# A nanobody against the helical face of a histidine phosphatase family protein

An asparagine on a helix of the target stood out in the starting model, where five nanobody side chains gathered around it. Its amide can both donate and accept hydrogen bonds, as can those of the glutamines nearby. The target was a histidine phosphatase family protein from Actinomycetota, possibly a single domain of it.

Target sequence: MIYLIRHASAGDRYRWDGDDVDRPLDDRGQQQAADLAEALGGQPITQVLSSRAVRCQETVGQLANQLGLTIGVEPDLFEGAHQSATALVKNLAVDQNHQVVLCSHGDVIPEVLRDLIMGGLKISGGRGCAKASLWALSPTKGQLIAGHYYATAAEFQV

Starting nanobody: QVQLQESGGGLVQPGGSLRLSCSASGSISTFNYMGWYRQALGKQRELVANIFKGGSTYYIDSVKGRFTISRDNAKNMVYLQMNSLKPEDTAVYFCNALQIYSGRGYTVGSYWGQGTQVTVSS

Backbone model:
């Protein structure tokens, strides 16, 4: 199982007075991050990977703490890296002994889903990329054949 | 390098109250958040409550209205006031702080106390 998560709410980038990579979650985003920790914290997740952006790391920080895992900073999840992100997701699907959380951005995740759908992924739950949403991607024999969209952590069910 | 020390755990009857304290060895104003996790025997660690740098708080549903997280930045303390305690609240309670270090390639520091036992039993 691969969980592909868009970072939670982080305010208005045009009102942020600093480097965009440093822009943190806002109060709603912190709530969304805690909701993700509650929703996914019971799953047998073995790895948490994130874009280096502060908002991505904060989105999965409470979940990683709850699971006793460290966050791996992954360049292939950063803004603009969608081709590398698709390759990363496909490579992780080959190892079916692990369940992985990936946190990335709104310019990456839709392109990854496009590439996977073109490769035969069947989707359910709609086709979106809301902040703090997640795609649950199901590998079969190392191939990603099914994906389910959850617009919020509260909608997540296994 | 941050050190966290919990105190205030113990044995209490159902319906009772406890106040957990967490002292930090440095300024808590720099953390992205601080909070409390708990682990019951034979169960996975779970988030209980967080207080974020901006002052907002989060609680899991099972403790809302009974537990209150607060902080004192001047004393570098975080507290968990636990009221109307139930046997299901029995666990080891851990203080946690998280900080992201922009000057080190955005590495994450996650700091934990040693835990304090809370037992709710008649």
């Amino acid at each position: 199982m691969i969980y592909l998560i868009r970072h939670a709410s982080a305010g208005d980038r045009y009102r942020w007075d600093g480097d965009d990579v440093d822009r943190p979650l806002d109060d709603r985003g912190q709530q969304q991050a805690a909701d993700l920790a509650e929703a996914l914290g019971g799953q047998p997740i073995t790895q948490v990977l994130s874009s280096r952006a502060v908002r991505c790391q904060e989105t999965v920080g409470q979940l990683a703490n709850q699971l006793g895992l460290t966050i791996g900073v992954e360049p292939d999840l950063f803004e603009g890296a969608h081709q590398s992100a698709t390759a990363l997701v496909k490579n992780l699907a080959v190892d079916q002994n692990h369940q992985v959380v990936l946190c990335s951005h709104g310019d990456v995740i839709p392109e990854v889903l496009r590439d996977l759908i073109m490769g035969g992924l069947k989707i359910s739950g709609g086709r979106g990329c809301a902040k703090a949403s997640l795609w649950a991607l199901s590998p079969t024999k190392g191939q990603l054949i099914a994906g389910h969209y959850y617009a919020t952590a509260a909608e997540f069910q296994v | 390098q941050v050190q966290l020390q919990e105190s205030g755990g113990g044995l209490v009857q159902p319906g009772g109250s406890l106040r957990l304290s967490c002292s930090a060895s440095g300024s808590i104003s720099t953390f992205n958040y601080m909070g409390w996790y708990r682990q019951a025997l034979g169960k996975q660690r779970e988030l209980v409550a967080n207080i974020f740098k901006g002052g907002s708080t989060y609680y899991i549903d099972s403790v809302k209205g009974r537990f209150t997280i607060s902080r004192d930045n001047a004393k570098n303390m975080v507290y968990l006031q636990m009221n109307s305690l139930k046997p299901e609240d029995t666990a080891v309670y851990f203080c946690n702080a998280l900080q992201i270090y922009s000057g080190r390639g955005y590495t994450v520091g996650s700091y934990w106390g040693q835990g304090t036992q809370v037992t709710v039993s008649s």

Numbering runs sequentially along each chain and follows no antibody scheme. Every structure and every effect on binding described here came from computation, not experiment.

That asparagine was the target's Asn65, met by the binder's Tyr33, Tyr37, Asn96, Ser110 and Trp112. Of the binder's three loops, CDR1 lay by target Glu58 and Gln62, CDR2 by Gln30 and Gln31, and CDR3 reached from Val21 past Gln57 to Ile71. Each mutant carried one swap made in the parent, meaning the best design up to that point.

## CDR2 and CDR3 at the glutamines and Asn65

Adding Phe52Tyr to the binder was predicted to tighten binding, and this mutant became the parent. In CDR2, Phe52 had rested against target Gln30 and Gln62, whereas tyrosine kept only Gln30. Elsewhere, binder Tyr37 gained a hydrogen bond to Asn65, and binder Tyr33 and Ile100 settled against target Glu58, with Tyr33 leaving Gly61 and Gln62. The new hydroxyl had no evident partner, so its benefit may have been indirect.

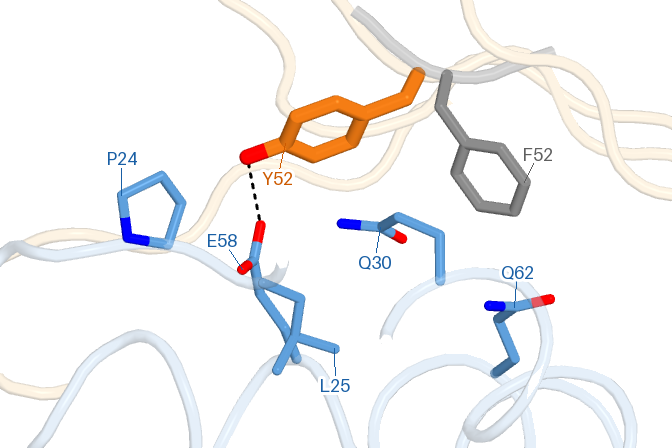
Phe52Tyr near target Gln30, Glu58 and Gln62, with the old side chain gray, the new one orange and target residues blue. Dashes in these pictures mark polar contacts in a single prediction; a bond that most other predictions lack is treated as absent in the text.

After Val108Thr, the modelled binder held the target more tightly than its parent did, and the swap was kept. This CDR3 valine had lain against target Gln57 and Ile71. Threonine gave up that packing and formed a hydrogen bond to Gln57. The two side chains have nearly the same shape, so offering the amide a hydroxyl in place of a methyl probably made the difference.

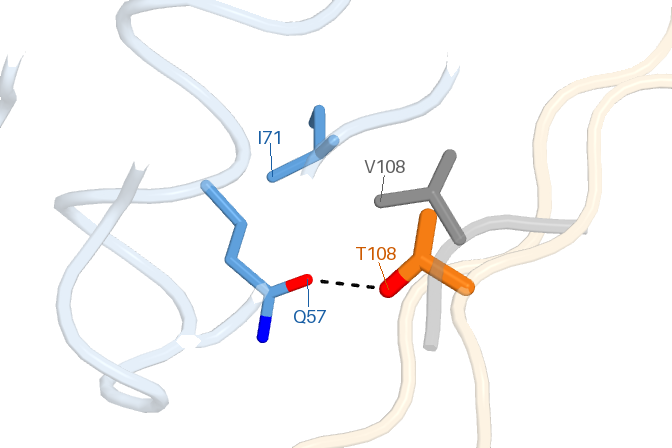
Val108Thr beside target Gln57 and Ile71.

Carrying Ser110Leu, the binder was expected to attach far less firmly, and serine stayed. Ser110, late in CDR3, had hydrogen-bonded to Asn65. Leucine leaned instead on target Gly68, Leu69 and Thr70, and the whole binder shifted, with its Tyr37 now bonding to the backbone of Asn65. The new packing apparently could not repay the loss of a polar partner for the asparagine.

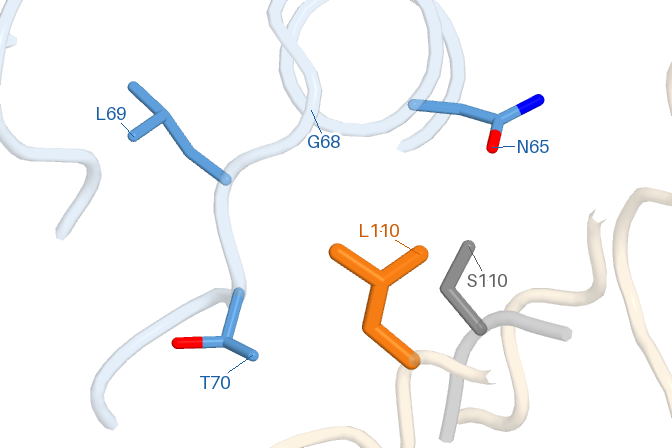
Ser110Leu with target Asn65, Gly68, Leu69 and Thr70.

## CDR3 and CDR1 around Asp22, Val54 and Glu58

Benchmarked against the parent, the Ser102Leu mutant ranked far lower for predicted binding and was dropped. This CDR3 serine had touched target Val21 and hydrogen-bonded to Asp22, while its backbone bonded to target Arg52. The mutant could not be placed reliably on the target. A small hydroxyl suits a carboxylate, and a bulky hydrocarbon likely both removed that bond and crowded the site.

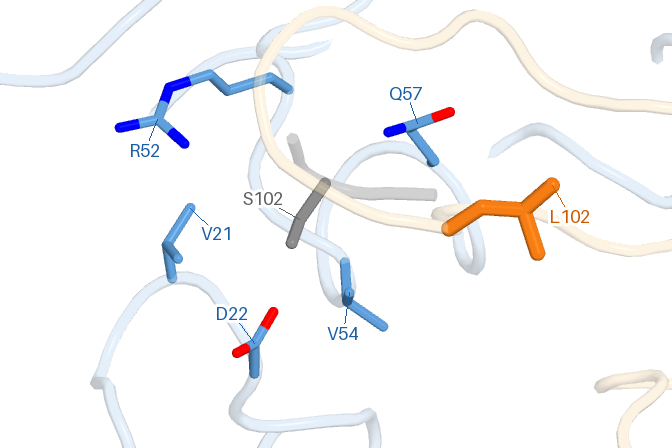
Ser102Leu laid onto the parent's pose, near target Val21, Asp22 and Arg52.

Tyr33Thr left the binder's computed hold about as it was, and the parent was retained. In CDR1, Tyr33 had hydrogen-bonded to target Gln30 and lain against both Gln30 and Glu58. Threonine found no lasting contact, and binder Leu47, Asn50 and Leu98 lost contacts too. These losses did not explain the even result, which suggested that the tyrosine's contacts were dispensable.

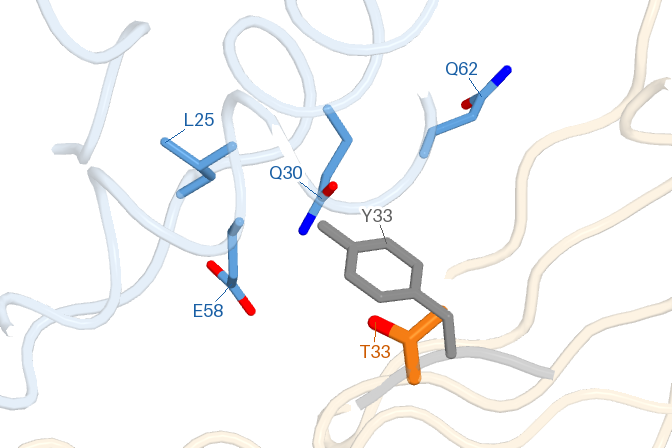
Tyr33Thr with target Gln30, Glu58 and Gln62.

The calculations indicated that Ile100Ala favored complex formation, and it was carried forward. In CDR3, isoleucine had pressed on target Val54, Gln57 and Glu58, and alanine still reached the first two. Meanwhile binder Ser56 gained a hydrogen bond to target Gln30, binder Thr108 met Ile71, and Tyr33 traded its contacts for a bond to the backbone of target Gln62. Trimming the branched side chain may have let the binder sit more comfortably against the helix.

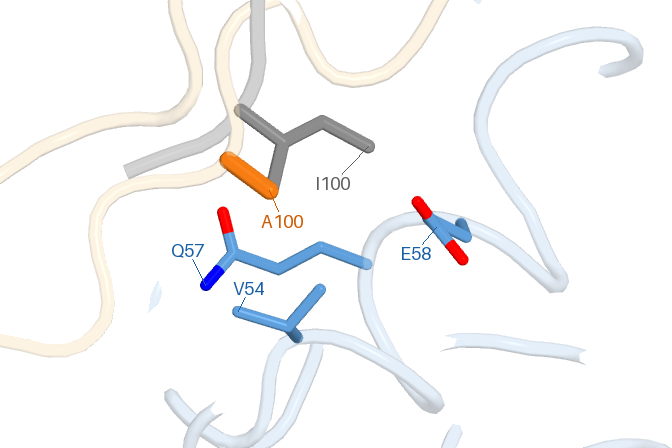
Ile100Ala against target Val54, Gln57 and Glu58.

Adding Ala100Gly was predicted to make binding much weaker, so alanine remained. Glycine lost steady contact with target Val54 and Gln57, and the binder moved: its framework Arg45 found target Gln66, while Tyr37 stopped packing against Asn65. The alanine methyl seemed to provide useful contact, and glycine's flexibility may also have loosened the loop.

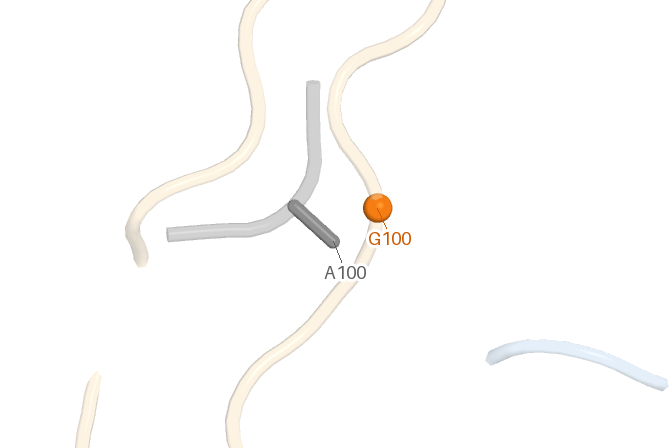
Ala100Gly, with the parent laid onto the mutant's pose and no target residue near enough to draw.

## The aromatic side chains near Gln30 and Gln62

After Tyr52Phe, the modelled binder held on far more loosely than the parent, which kept its tyrosine. Either ring lay against target Gln30, but with phenylalanine, binder Ser56 lost its hydrogen bond to Gln30 and binder Leu47 came away from Gln62. Here too the hydroxyl appeared to act through other residues.

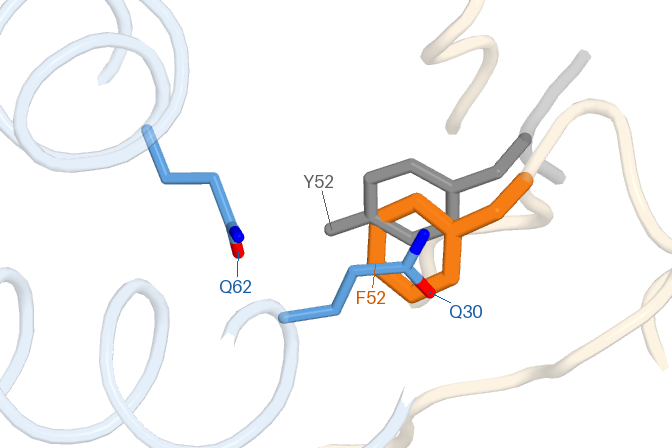
Tyr52Phe near target Gln30 and Gln62.

Carrying Tyr33Trp, the binder was expected to attach less firmly, and the swap was set aside. The tyrosine's bond to the backbone of target Gln62 disappeared, tryptophan only grazed Glu58, and binder Ser56 let go of Gln30. Since threonine had been tolerated here, the larger ring was a likelier cause than the absence of tyrosine.

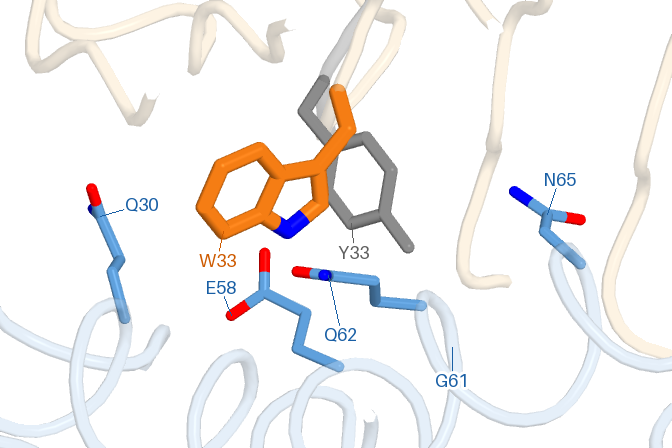
Tyr33Trp among target Gln30, Glu58, Gly61, Gln62 and Asn65.

## CDR3 and CDR2 along the helices

Set against the parent, the Gln99Thr mutant ranked far lower for computed binding and was discarded. Gln99 in CDR3 had only brushed target Gln57, and the mutant gave no dependable pose, so contacts did not explain the loss. Threonine branches close to the backbone and might have altered the loop's shape.

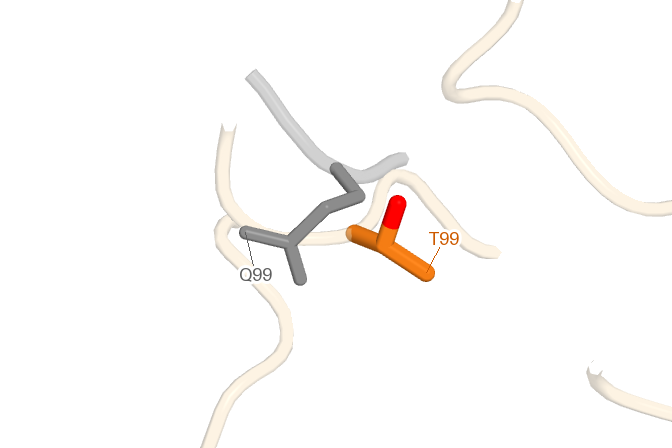
Gln99Thr laid onto the parent's pose, with no target residue near enough to draw.

Leu98Asn left the predicted hold much looser and was not kept. Leu98 in CDR3 had covered target Gly61, where the lack of a side chain leaves a shallow patch on the helix. No trustworthy complex emerged for the mutant. A shorter, polar asparagine was presumably a poor cover for that patch.

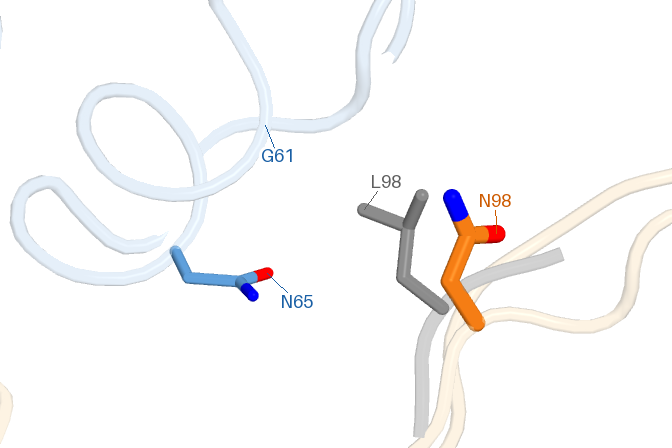
Leu98Asn laid onto the parent's pose, beside target Gly61 and Asn65.

The calculations indicated that Tyr52Trp strongly disfavored complex formation, and tyrosine again stayed. Its ring had rested on target Gln30, but the tryptophan mutant had no convincing placement. The indole is larger and lacks the hydroxyl, and either difference could have mattered.

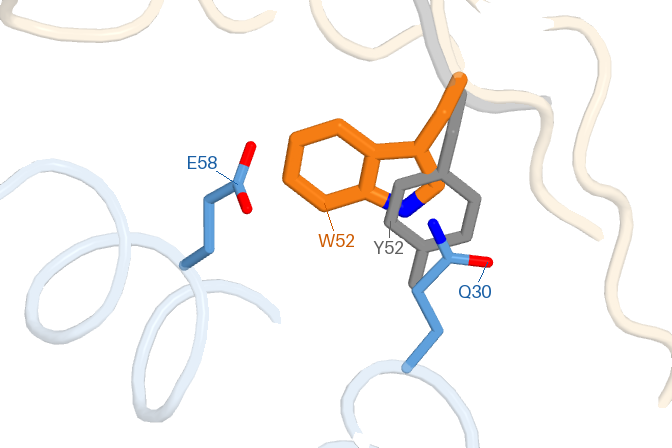
Tyr52Trp laid onto the parent's pose, near target Gln30 and Glu58.

Adding Ser110Gln was predicted to tighten binding, and this mutant became the parent. Glutamine preserved the serine's hydrogen bond to Asn65, added bonds to the backbone of the target loop at Leu69 and Ile71, and lay against Ile71. The backbone of binder Leu47 also gained a bond to target Gln66, while Tyr33 lost its bond to Gln62. Leucine had reached the same loop and fared badly, so the advantage probably came from combining reach with a polar tip.

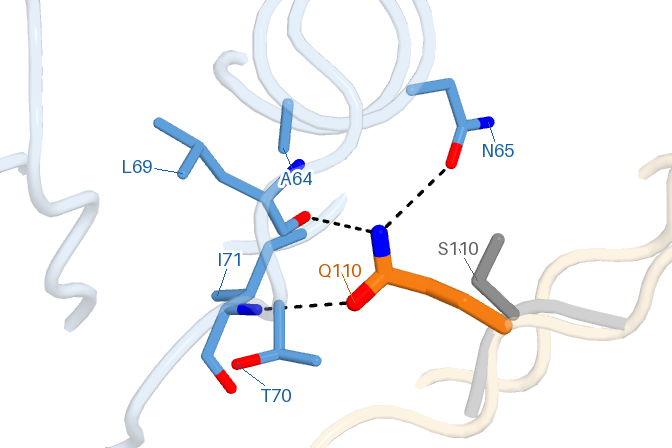
Ser110Gln with target Asn65, Leu69, Thr70 and Ile71.

## CDR2 over Gln30, Gln31 and Ala34

After Tyr58His, the modelled binder held on about as tightly as the parent, which was left unchanged. Tyr58 had lain across target Gln31 and Ala34. Histidine kept the Ala34 contact and hydrogen-bonded to Gln31. Binder Asn32 gained a bond to target Glu58 as Leu47 lost its bond to Gln66, and these exchanges seemed to balance.

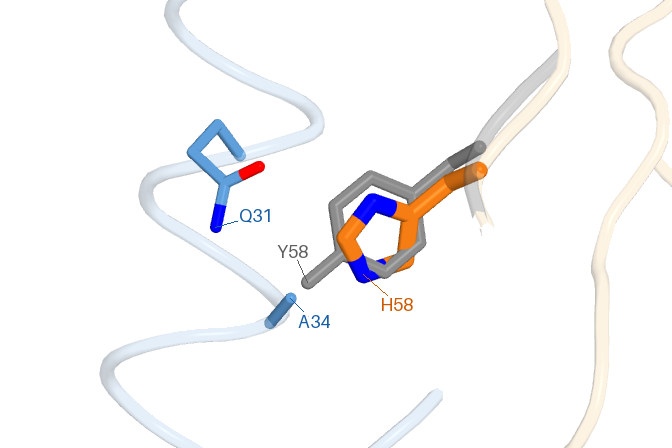
Tyr58His over target Gln31 and Ala34.

Carrying Tyr52Phe, now in the parent containing Gln110, the binder was expected to attach far less firmly, and the swap was rejected. The ring still met target Gln30, but binder Ser56 again lost its bond there. Binder Leu47 also lost its bond to Gln66, and binder Arg104 parted from target Arg52. The repeated loss at Ser56 suggested that the tyrosine hydroxyl helped position CDR2.

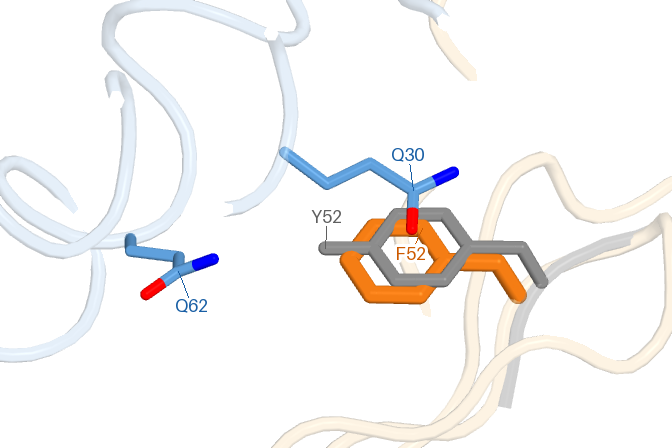
Tyr52Phe beside target Gln30 and Gln62.

## The loops facing Val54 and Gln57

Compared with the parent, the Ala100Arg mutant ranked far lower for predicted binding and was dropped. Alanine had fitted against target Val54 and Gln57, whereas the arginine mutant could not be positioned with confidence. Together with the isoleucine and glycine results, this pointed to a space suited to a methyl group, with little room for a long, charged chain.

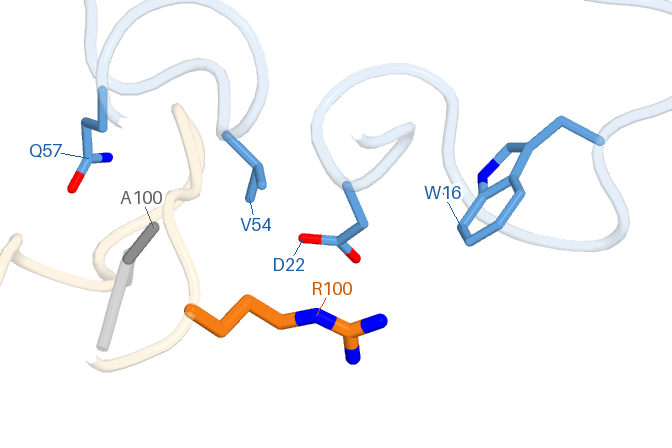
Ala100Arg laid onto the parent's pose, near target Trp16, Asp22, Val54 and Gln57.

Asn32Tyr left the computed hold far looser, so asparagine stayed. This CDR1 residue had made only glancing contact with target Val54 and Glu58, and the mutant yielded no reliable complex. Such light contacts could not account for the loss, though a large ring may have lacked room.

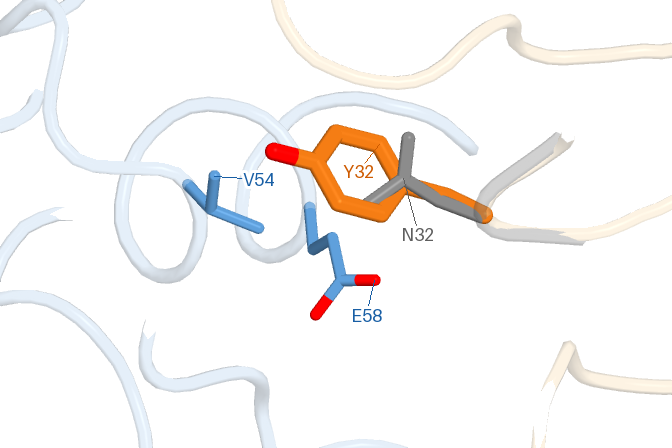
Asn32Tyr laid onto the parent's pose, beside target Val54 and Glu58.

The calculations indicated that Tyr101Asn was roughly neutral toward complex formation, and it was not adopted. Both residues hydrogen-bonded to target Gln57 through their own backbone, which probably explained the tolerance. Further along CDR3, Tyr106 and Thr108 gained backbone bonds with target Val73 and Ile71, while binder Arg104 left target Arg52, for no net predicted gain.

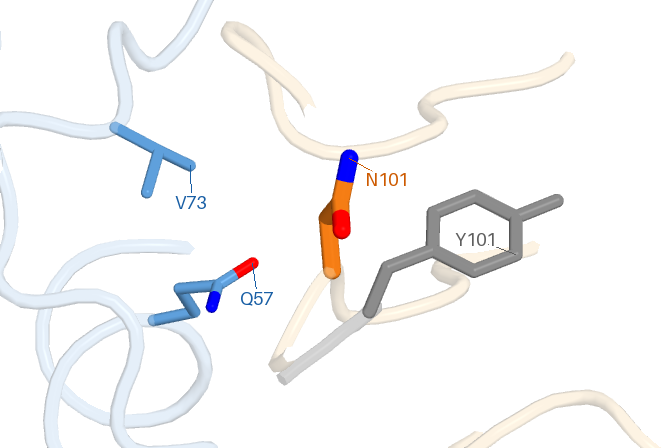
Tyr101Asn with target Gln57 and Val73.

## The whole interface

The best design was Phe52Tyr/Ile100Ala/Val108Thr/Ser110Gln. It ranked far above the starting nanobody for predicted binding, and its interface was modelled with confidence.

Final sequence: QVQLQESGGGLVQPGGSLRLSCSASGSISTFNYMGWYRQALGKQRELVANIYKGGSTYYIDSVKGRFTISRDNAKNMVYLQMNSLKPEDTAVYFCNALQAYSGRGYTTGQYWGQGTQVTVSS

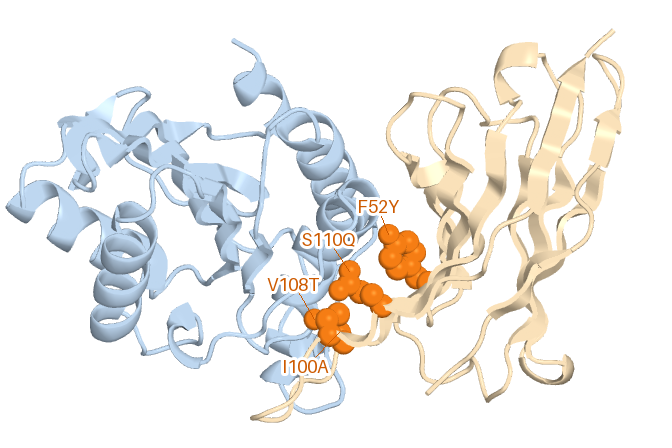
The final complex, with the target pale blue, the binder pale orange and the side chains of Phe52Tyr/Ile100Ala/Val108Thr/Ser110Gln as orange spheres.

The predictions favored a binder that answered this target's amides with well-placed polar groups. Target Asn65 was held by binder Tyr37, Asn96, Trp112 and Gln110, the last long enough to bond to the neighboring loop as well. Target Gln57 took hydrogen bonds from Thr108 and the backbone of binder residue 101, and target Asp22 paired with the small hydroxyl of Ser102. For packing, the models preferred tyrosine at binder position 52 against Gln30, leucine at 98 over Gly61, and alanine at 100 against Val54 and Gln57.

Binder positions 33, 58 and 101 were more forgiving, accepting threonine, histidine and asparagine respectively. The predictions argued against larger rings at 32, 33 and 52, removing the hydroxyl at 52, leucine at 102 or 110, asparagine at 98, threonine at 99, and either glycine or arginine at 100.